Notebook on a nanobody against a Spirochaetota RelE/ParE family toxin

The target is a type II toxin-antitoxin system RelE/ParE family toxin from Spirochaetota.

Target sequence: MDILYSEKAVKSMKKIAKGDKKSAQKIIEAIENYANNPNGAFDIKALKGNFGFFKRIRVGNYRIIFDENINVINIYDIKHRQEIYND

Starting nanobody, with residues numbered sequentially along the chain: QVQLVESGGGVVQPGRSLRLSCAASGSTDDILVMGWYRQAPGKQRELVASIPVFPGPTNYADSVKGRFTISRDNSKNTMYLQMNSLKPEDTAVYYCYALVLGTGSDGDPEVYDYWGQGTQVTVSS

Here is the predicted structure of the unmutated complex.
């Protein structure tokens, strides 16, 4: 599958690469591995709304937000998991 | 949070044109898709057209293909629907819609639907 990155996804990856280079490398590897074999072992969750078939892949503390068509994966953003406080 | 405000509705004769606008404000950087839905009296709300913020294909309902054109102006956070060759069957309230990326209660990403208040389009002879 071909991989397309939104402007926002590129900006997010640049920020991550500056502050957390190891995670940036793992995110790139996960995206490329998914594009080569989407049936592999990935932590995927569908994001449900009134429109679209958006999904996220979990990679450590990050979430890759994407959708896909035949032969193309579209990367919309990469988000850091927000820390939550437990009792 | 995203706020959507529609304008451009009205009453026109068949065969005429209207242009709808939807201004988005608030957390507009997290919008994934925008679109227009419509609801005629006694009918379910239906998708008319959608446009992704990512470079990709626009989508249209079969009933409006070739007559309606959706577009966006990113510099103004405004979406448009050019409605040509209007028919009485196009009479409806038209709603601006946005699908927005957010954070769920568990800190994982979720998507949220945002709607405008709607603008009436009436096509009658």
């Amino acid at each position: 599958m071909d991989i397309l990155y939104s402007e926002k996804a590129v900006k997010s990856m640049k920020k991550i690469a500056k502050g957390d280079k190891k995670s940036a490398q793992k995110i790139i590897e996960a995206i490329e591995n998914y594009a080569n074999n989407p049936n592999g072992a990935f932590d995927i969750k569908a994001l449900k709304g009134n429109f679209g078939f958006f999904k996220r892949i979990r990679v450590g503390n990050y979430r890759i937000i994407f959708d896909e068509n035949i032969n193309v994966i579209n990367i919309y953003d990469i988000k850091h998991r927000q820390e939550i406080y437990n009792d | 949070q995203v706020q959507l405000v529609e304008s451009g509705g009205g009453v026109v004769q068949p065969g005429r044109s209207l242009r709808l606008s939807c201004a988005a404000s608030g957390s507009t950087d997290d919008i994934l898709v925008m679109g227009w839905y419509r609801q005629a009296p006694g009918k379910q709300r239906e998708l008319v057209a959608s446009i992704p913020v990512f470079p990709g294909p626009t989508n249209y309902a079969d009933s409006v293909k070739g007559r309606f054109t959706i577009s966006r102006d990113n510099s103004k956070n405004t979406m448009y629907l050019q409605m040509n060759s209007l028919k009485p069957e196009d009479t409806a309230v038209y709603y601006c819609y946005a699908l927005v990326l957010g954070t769920g209660s568990d800190g994982d990403p979720e998507v949220y639907d945002y709607w405008g208040q709607g603008t009436q389009v009436t096509v009658s002879s």

All structures and binding changes reported here are computed predictions; none has been measured.

The first substitution is Phe54→Gly, in CDR2 of the binder. Phe54 lies against the target's Leu4, Tyr5, Ser6, Asn74 and Tyr76, a broad contact for one side chain. Provided Phe54→Gly is present, the binder's hold on the target is predicted to tighten, and this design becomes the current lead. Gly54 itself keeps only marginal contact with Ser6 and Tyr76. Around it, however, the binder's Leu32 now meets Ile65, Pro52 meets Tyr76 and Pro55 meets Leu4. A likely reason is that the bulky phenylalanine was keeping its smaller neighbors from settling.

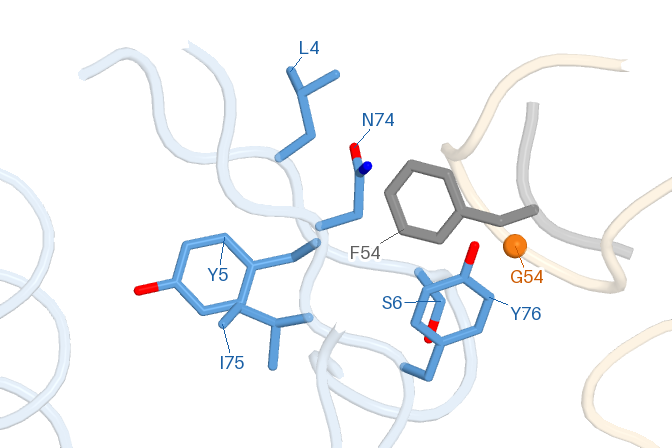
Close-up of Phe54→Gly, with the old side chain in gray, the new one in orange and the target's Leu4, Tyr5, Ser6, Asn74, Ile75 and Tyr76 in blue. In every panel, a dashed line is a polar contact in that particular model; the description keeps to bonds found in a majority of the models.

Next comes Val111→Ala, in CDR3. Val111 makes nonpolar contact with Leu47 and with the chain of Lys48 on the target. What Val111→Ala does, basically, is leave predicted binding about as it was, so the current lead stays. Ala111 only grazes Leu47, Lys48 and Gly49, and Leu32 loses its contact with Tyr76. The inference is that the valine's extra bulk contributes little here.

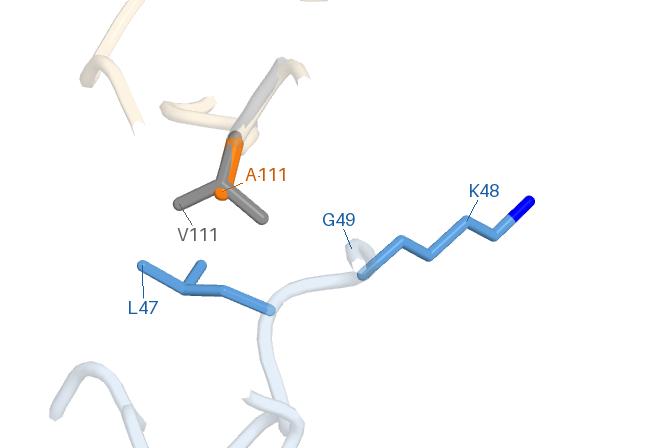
Close-up of Val111→Ala beside the target's Leu47, Lys48 and Gly49.

Asp108→Gly follows, also in CDR3. Asp108 is a negative side chain forming salt bridges with three basic target residues, Lys45, Arg56 and Arg63. With glycine in its place, binding is computed to deteriorate versus the current lead, and the substitution is not kept. Gly108 has no steady contact with the target. The binder's Asp106 picks up a salt bridge with Lys45, but that evidently does not make up the difference. Loss of a negative charge facing a basic patch is the probable cause.

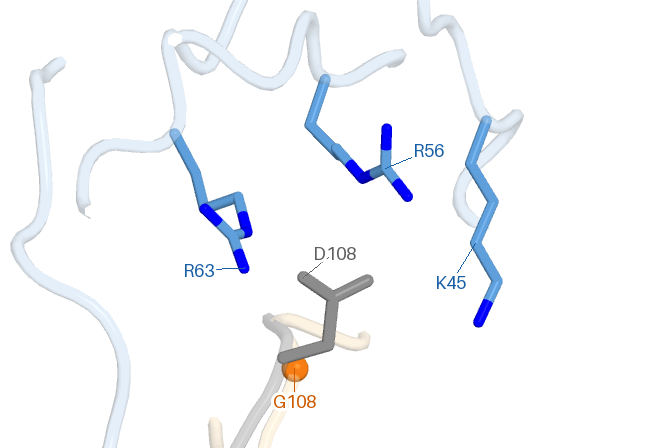
Close-up of Asp108→Gly, showing the target's Lys45, Arg56 and Arg63.

The next design carries Pro55→Tyr, in CDR2. Pro55 sits against the target's Leu4, Ser6, Asn74 and Tyr76. With Pro55→Tyr in place, the binder appears, by prediction, to underperform the current lead by a large margin, and the lead is unchanged. Tyr55 still touches Leu4, Tyr5 and Ser6, but its neighbors suffer: Leu32 leaves Ile65, Pro52 leaves Tyr76, and the backbone of Gly56 loses its hydrogen bond to Tyr76. The larger side chain probably does not fit without disturbing the rest of the loop.

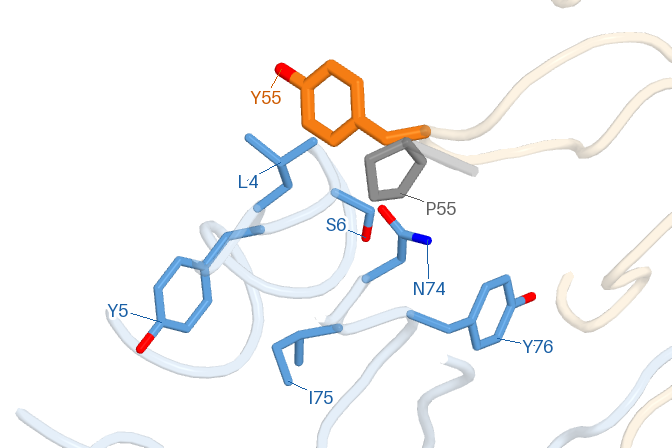
Close-up of Pro55→Tyr with the target's Leu4, Tyr5, Ser6, Asn74, Ile75 and Tyr76.

Position 111 is revisited with Val111→Thr. In the current lead, Val111 again rests on Leu47 and Lys48 of the target. The Val111→Thr variant is expected to keep roughly the affinity of the current lead, which therefore stands. Thr111 holds Leu47 and gains hydrogen bonds to the backbone of Lys48, from both its side chain and its own backbone. Asp106, Pro109 and Glu110 gain contacts too, while Leu32, Ser50 and Pro57 lose theirs with Ile65, Phe51 and Asn69. These gains and losses may simply offset one another.

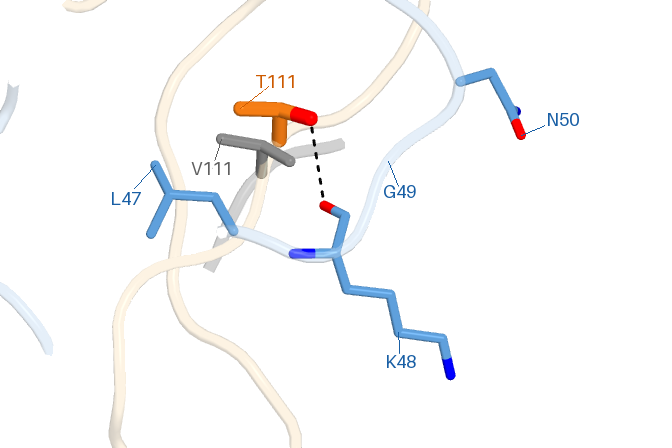
Close-up of Val111→Thr near the target's Leu47, Lys48, Gly49 and Asn50.

Asp113→Ala removes a polar side chain near the end of CDR3. Asp113 hydrogen-bonds to Asn50 of the target, both to its side chain and to its backbone, and lies against it. Binding call for Asp113→Ala: predicted weaker than the current lead, so aspartate stays. Ala113 touches Phe51 instead. Glu110, Val111 and Trp115 find some new contacts, but Leu32, Val33 and Ser50 each give one up. The simplest inference is that a nonpolar methyl group cannot replace the hydrogen bonds to Asn50.

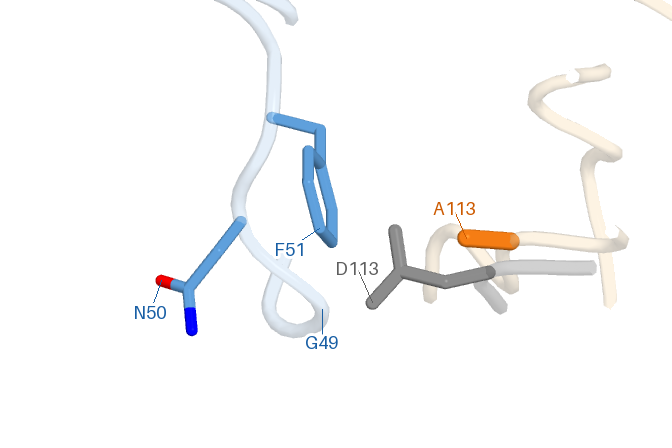
Close-up of Asp113→Ala and the target's Gly49, Asn50 and Phe51.

Pro55→Gly tests the opposite extreme of size at position 55, where proline meets Leu4, Ser6, Asn74 and Tyr76. Provided Pro55→Gly is present, the binder's hold on the target is predicted to loosen greatly, and the current lead is retained. Gly55 has little more than a trace of contact with Tyr76. The backbone hydrogen bond from Gly56 to Tyr76 disappears, as it does with tyrosine at 55, and Pro57 loses Asn69. Glycine offers no side chain to fill the spot, and its flexibility may also unsettle the loop.

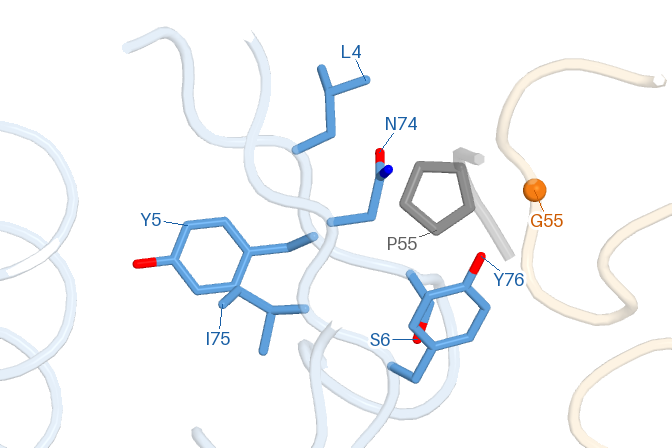
Close-up of Pro55→Gly with the target's Leu4, Tyr5, Ser6, Asn74, Ile75 and Tyr76.

Attention moves to CDR3 with Pro109→Val. Pro109 lies against Arg56, Arg63 and Ile65 on the target. What Pro109→Val does, basically, is boost predicted binding, and the design carrying it becomes the current lead. Val109 keeps all three of those contacts and adds Leu47 and Ile84, although Leu32 loses Tyr76. Valine's nonpolar side chain probably suits the added leucine and isoleucine.

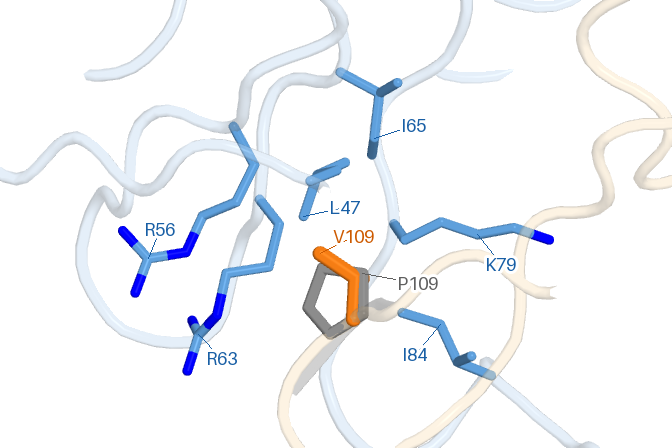
Close-up of Pro109→Val, showing the target's Leu47, Arg56, Arg63, Ile65, Lys79 and Ile84.

A combined design follows: Thr28→Val + Pro52→Leu + Pro57→Ala + Val109→Pro. Thr28 has no steady target contact, Pro52 touches Tyr76, Pro57 touches Asn69, and Val109 has the contacts just described. For this combination, binding is computed to deteriorate severely versus the current lead, which is kept. Val28 still touches nothing steadily, Leu52 shifts to Phe53, Ala57 has no steady contact, and Pro109 retains only Arg63 and Ile65. Pro55 also loses Leu4 and Ser6. Undoing the valine at 109 probably costs something, given the preceding comparison, but the rest of the loss cannot be divided among the substitutions.

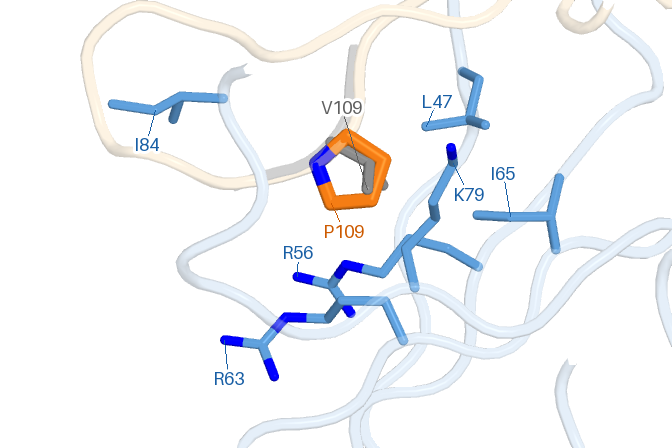
Close-up of Val109→Pro from the combined design, with the target's Leu47, Arg56, Arg63, Ile65, Lys79 and Ile84.

Pro57→Ser is tried alone. Pro57 sits at the edge of CDR2, touching Asn69 of the target. With Pro57→Ser in place, the binder appears, by prediction, to match the current lead closely, and the lead is not replaced. Ser57 makes no steady contact, which suggests that the brush with Asn69 adds little.

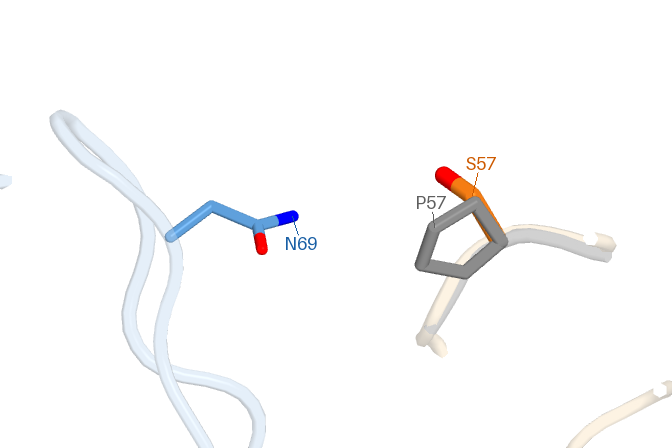
Close-up of Pro57→Ser near the target's Asn69.

Val33→Ile enlarges a nonpolar side chain in CDR1. Val33 rests on Phe51 and Phe54 of the target. The Val33→Ile variant is expected to keep about the same affinity as the current lead, which remains in force. Ile33 touches the same two phenylalanines, so the slightly larger side chain apparently brings nothing new.

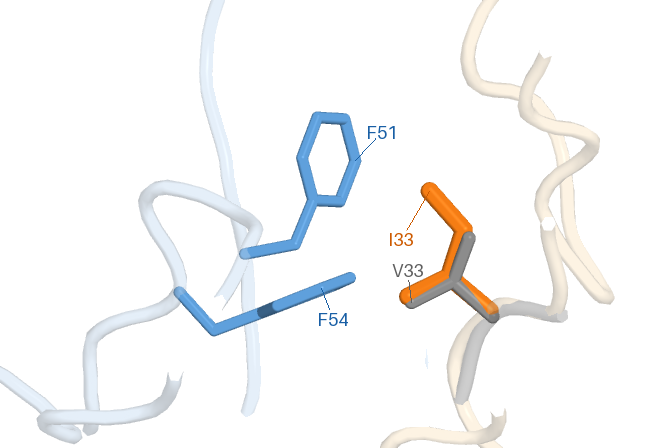
Close-up of Val33→Ile and the target's Phe51 and Phe54.

Gly54→Phe returns the original aromatic residue to CDR2. Gly54 in the current lead barely meets Ser6 and Tyr76. Binding call for Gly54→Phe: predicted weaker than the current lead, so glycine stays. Phe54 recovers Leu4, Tyr5, Ser6, Asn74 and Tyr76, yet Pro52 loses Tyr76 and Pro55 loses Leu4 and Ser6. This agrees with the earlier inference that the large ring displaces its neighbors.

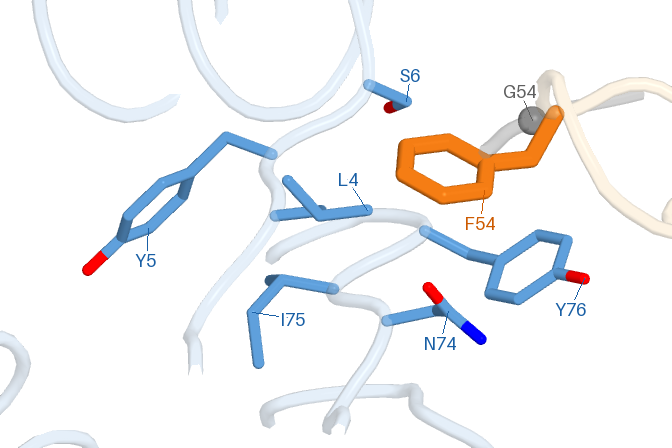
Close-up of Gly54→Phe with the target's Leu4, Tyr5, Ser6, Asn74, Ile75 and Tyr76.

The next design joins Pro52→Lys + Leu99→Tyr + Glu110→Asp + Val111→Ala. Beforehand, Pro52 touches Tyr76, Leu99 touches Phe54, Glu110 forms a salt bridge with Lys45, and Val111 rests on Leu47 and Lys48. Provided all four are present, the binder's hold on the target is predicted to tighten, and this becomes the current lead. Lys52 reaches Phe53, Phe54 and Tyr76. Tyr99 lies against Lys48, Gly49, Phe51 and Phe54, and its side chain hydrogen-bonds to the backbone of Lys48 and Phe51. Asp110 hydrogen-bonds to the backbone of Lys48, while Ala111 keeps Leu47. The binder's Tyr37 also gains a hydrogen bond to Asn50, though Asp108 loses its salt bridge with Lys45. The gain belongs to the group and cannot be apportioned.

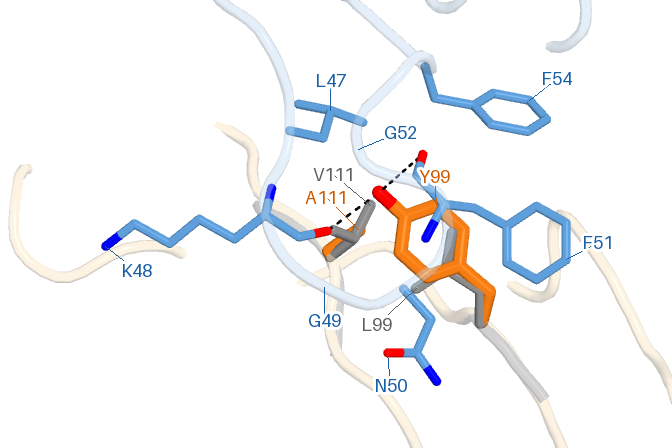
Close-up of Leu99→Tyr and Val111→Ala, with the target's Leu47, Lys48, Gly49, Asn50, Phe51, Gly52 and Phe54.

Another combination is Asp30→Gln + Val33→Tyr + Lys52→Leu + Tyr97→Ser. Asp30 forms a salt bridge with Lys79 but also sits near the like-charged Asp77; Val33 meets Phe51 and Phe54; Lys52 meets Phe53, Phe54 and Tyr76; Tyr97 meets Asn50 and Phe51. What this set does, basically, is reduce predicted binding by a large amount, so none of it is kept. Gln30 hydrogen-bonds to the backbone of Glu83, Tyr33 stays on both phenylalanines, Leu52 retains only Tyr76, and Ser97 scarcely reaches Phe51. The lost charges and aromatic contact may all matter, but this design does not separate them.

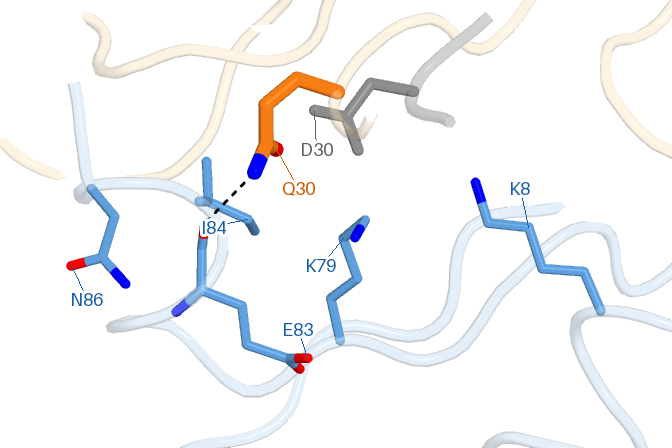
Close-up of Asp30→Gln, showing the target's Lys8, Lys79, Glu83, Ile84 and Asn86.

Pro55→Ser is a small, polar replacement in CDR2. In the current lead, Pro55 touches Leu4, Tyr5, Ser6, Asn74 and Tyr76. For Pro55→Ser, binding is computed to deteriorate versus the current lead, and proline remains. Ser55 has no steady target contact, and Gly56 again loses its backbone hydrogen bond to Tyr76. Lys52 gains a salt bridge with Asp67, which does not rescue the design. Serine probably lacks the nonpolar surface that proline supplies.

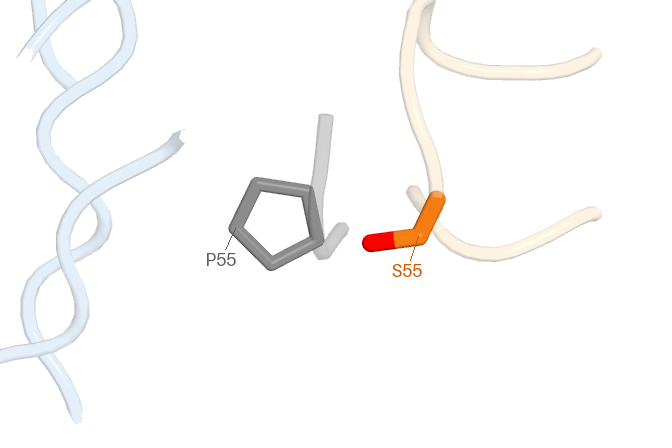
Close-up of Pro55→Ser, with the old binder laid onto the new pose and no target residue close enough to be drawn.

Lys52→Met keeps a long side chain but removes its charge. Lys52 lies along Phe53, Phe54 and Tyr76 of the target. With Lys52→Met in place, the binder is predicted to underperform the current lead, and lysine stays. Met52 holds both phenylalanines but loses Tyr76, and Pro55 loses Tyr5. The missing positive charge may contribute, although the current lead shows no salt bridge at this residue.

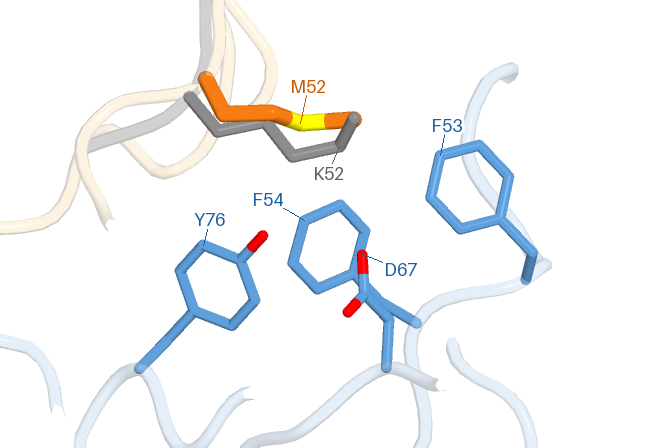
Close-up of Lys52→Met with the target's Phe53, Phe54, Asp67 and Tyr76.

The next combined design is Leu32→Phe + Val33→Leu + Gly56→Tyr + Val109→Phe. Leu32 touches Phe54 and Ile65, Val33 touches Phe51 and Phe54, Gly56 gives a backbone hydrogen bond to Tyr76, and Val109 meets Arg56, Arg63, Ile65 and Ile84. This variant is expected to lose a great deal of affinity for the target, so the current lead holds. Phe32 adds Tyr76, and Leu33 keeps its contacts. Tyr56 lies on Leu4, Asn74 and Tyr76, with side-chain hydrogen bonds to the backbone of Leu4, Ser6 and Ile75. Phe109 drops Arg56 and Ile65 for Lys79 and Glu83. The many new contacts do not explain the loss; crowding from the added bulk is possible, but no single substitution can be blamed.

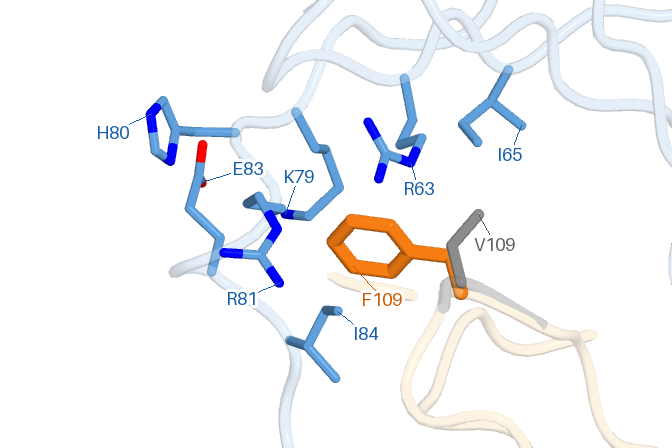
Close-up of Val109→Phe with the target's Arg63, Ile65, Lys79, His80, Arg81, Glu83 and Ile84.

The best design overall is therefore the one carrying Phe54→Gly + Pro109→Val + Pro52→Lys + Leu99→Tyr + Glu110→Asp + Val111→Ala, predicted to bind far better than the starting nanobody.

Best design: QVQLVESGGGVVQPGRSLRLSCAASGSTDDILVMGWYRQAPGKQRELVASIKVGPGPTNYADSVKGRFTISRDNSKNTMYLQMNSLKPEDTAVYYCYAYVLGTGSDGDVDAYDYWGQGTQVTVSS

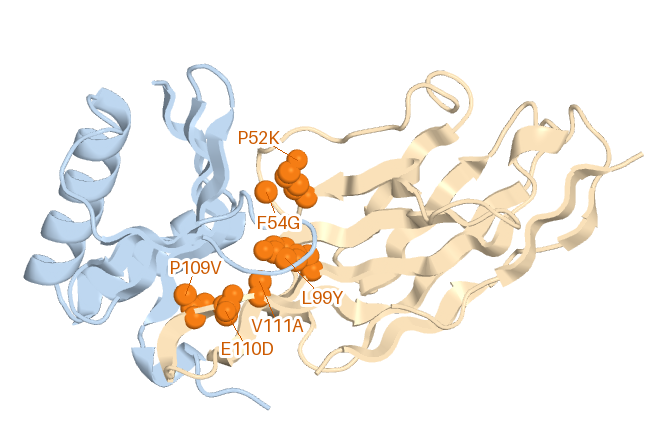
The whole complex, with the target in pale blue, the binder in pale orange and the side chains that differ from the start as orange spheres.

For this target, the predictions favor a compact CDR2 against Leu4 to Ser6, Asn74 and Tyr76. Proline is preferred at 55 over tyrosine, glycine and serine, and glycine at 54 over phenylalanine. At 52, lysine is favored over methionine, but its advantage over the original proline was seen only within a group. In CDR3, the basic patch of Arg56 and Arg63 calls for a negative residue at 108, and Asn50 for a hydrogen-bonding one at 113; aspartate serves at both. Valine is favored over proline at 109, beside Ile65 and Ile84. Tyrosine at 99 and aspartate at 110 suit the Lys48 to Phe54 stretch on paper, though their separate worth is untested. Positions 33, 57 and 111 tolerate the small single changes tried. What the predictions advise against is bulk at 54 or 55, loss of the acids at 108 and 113, and judging a substitution by how much surface it touches.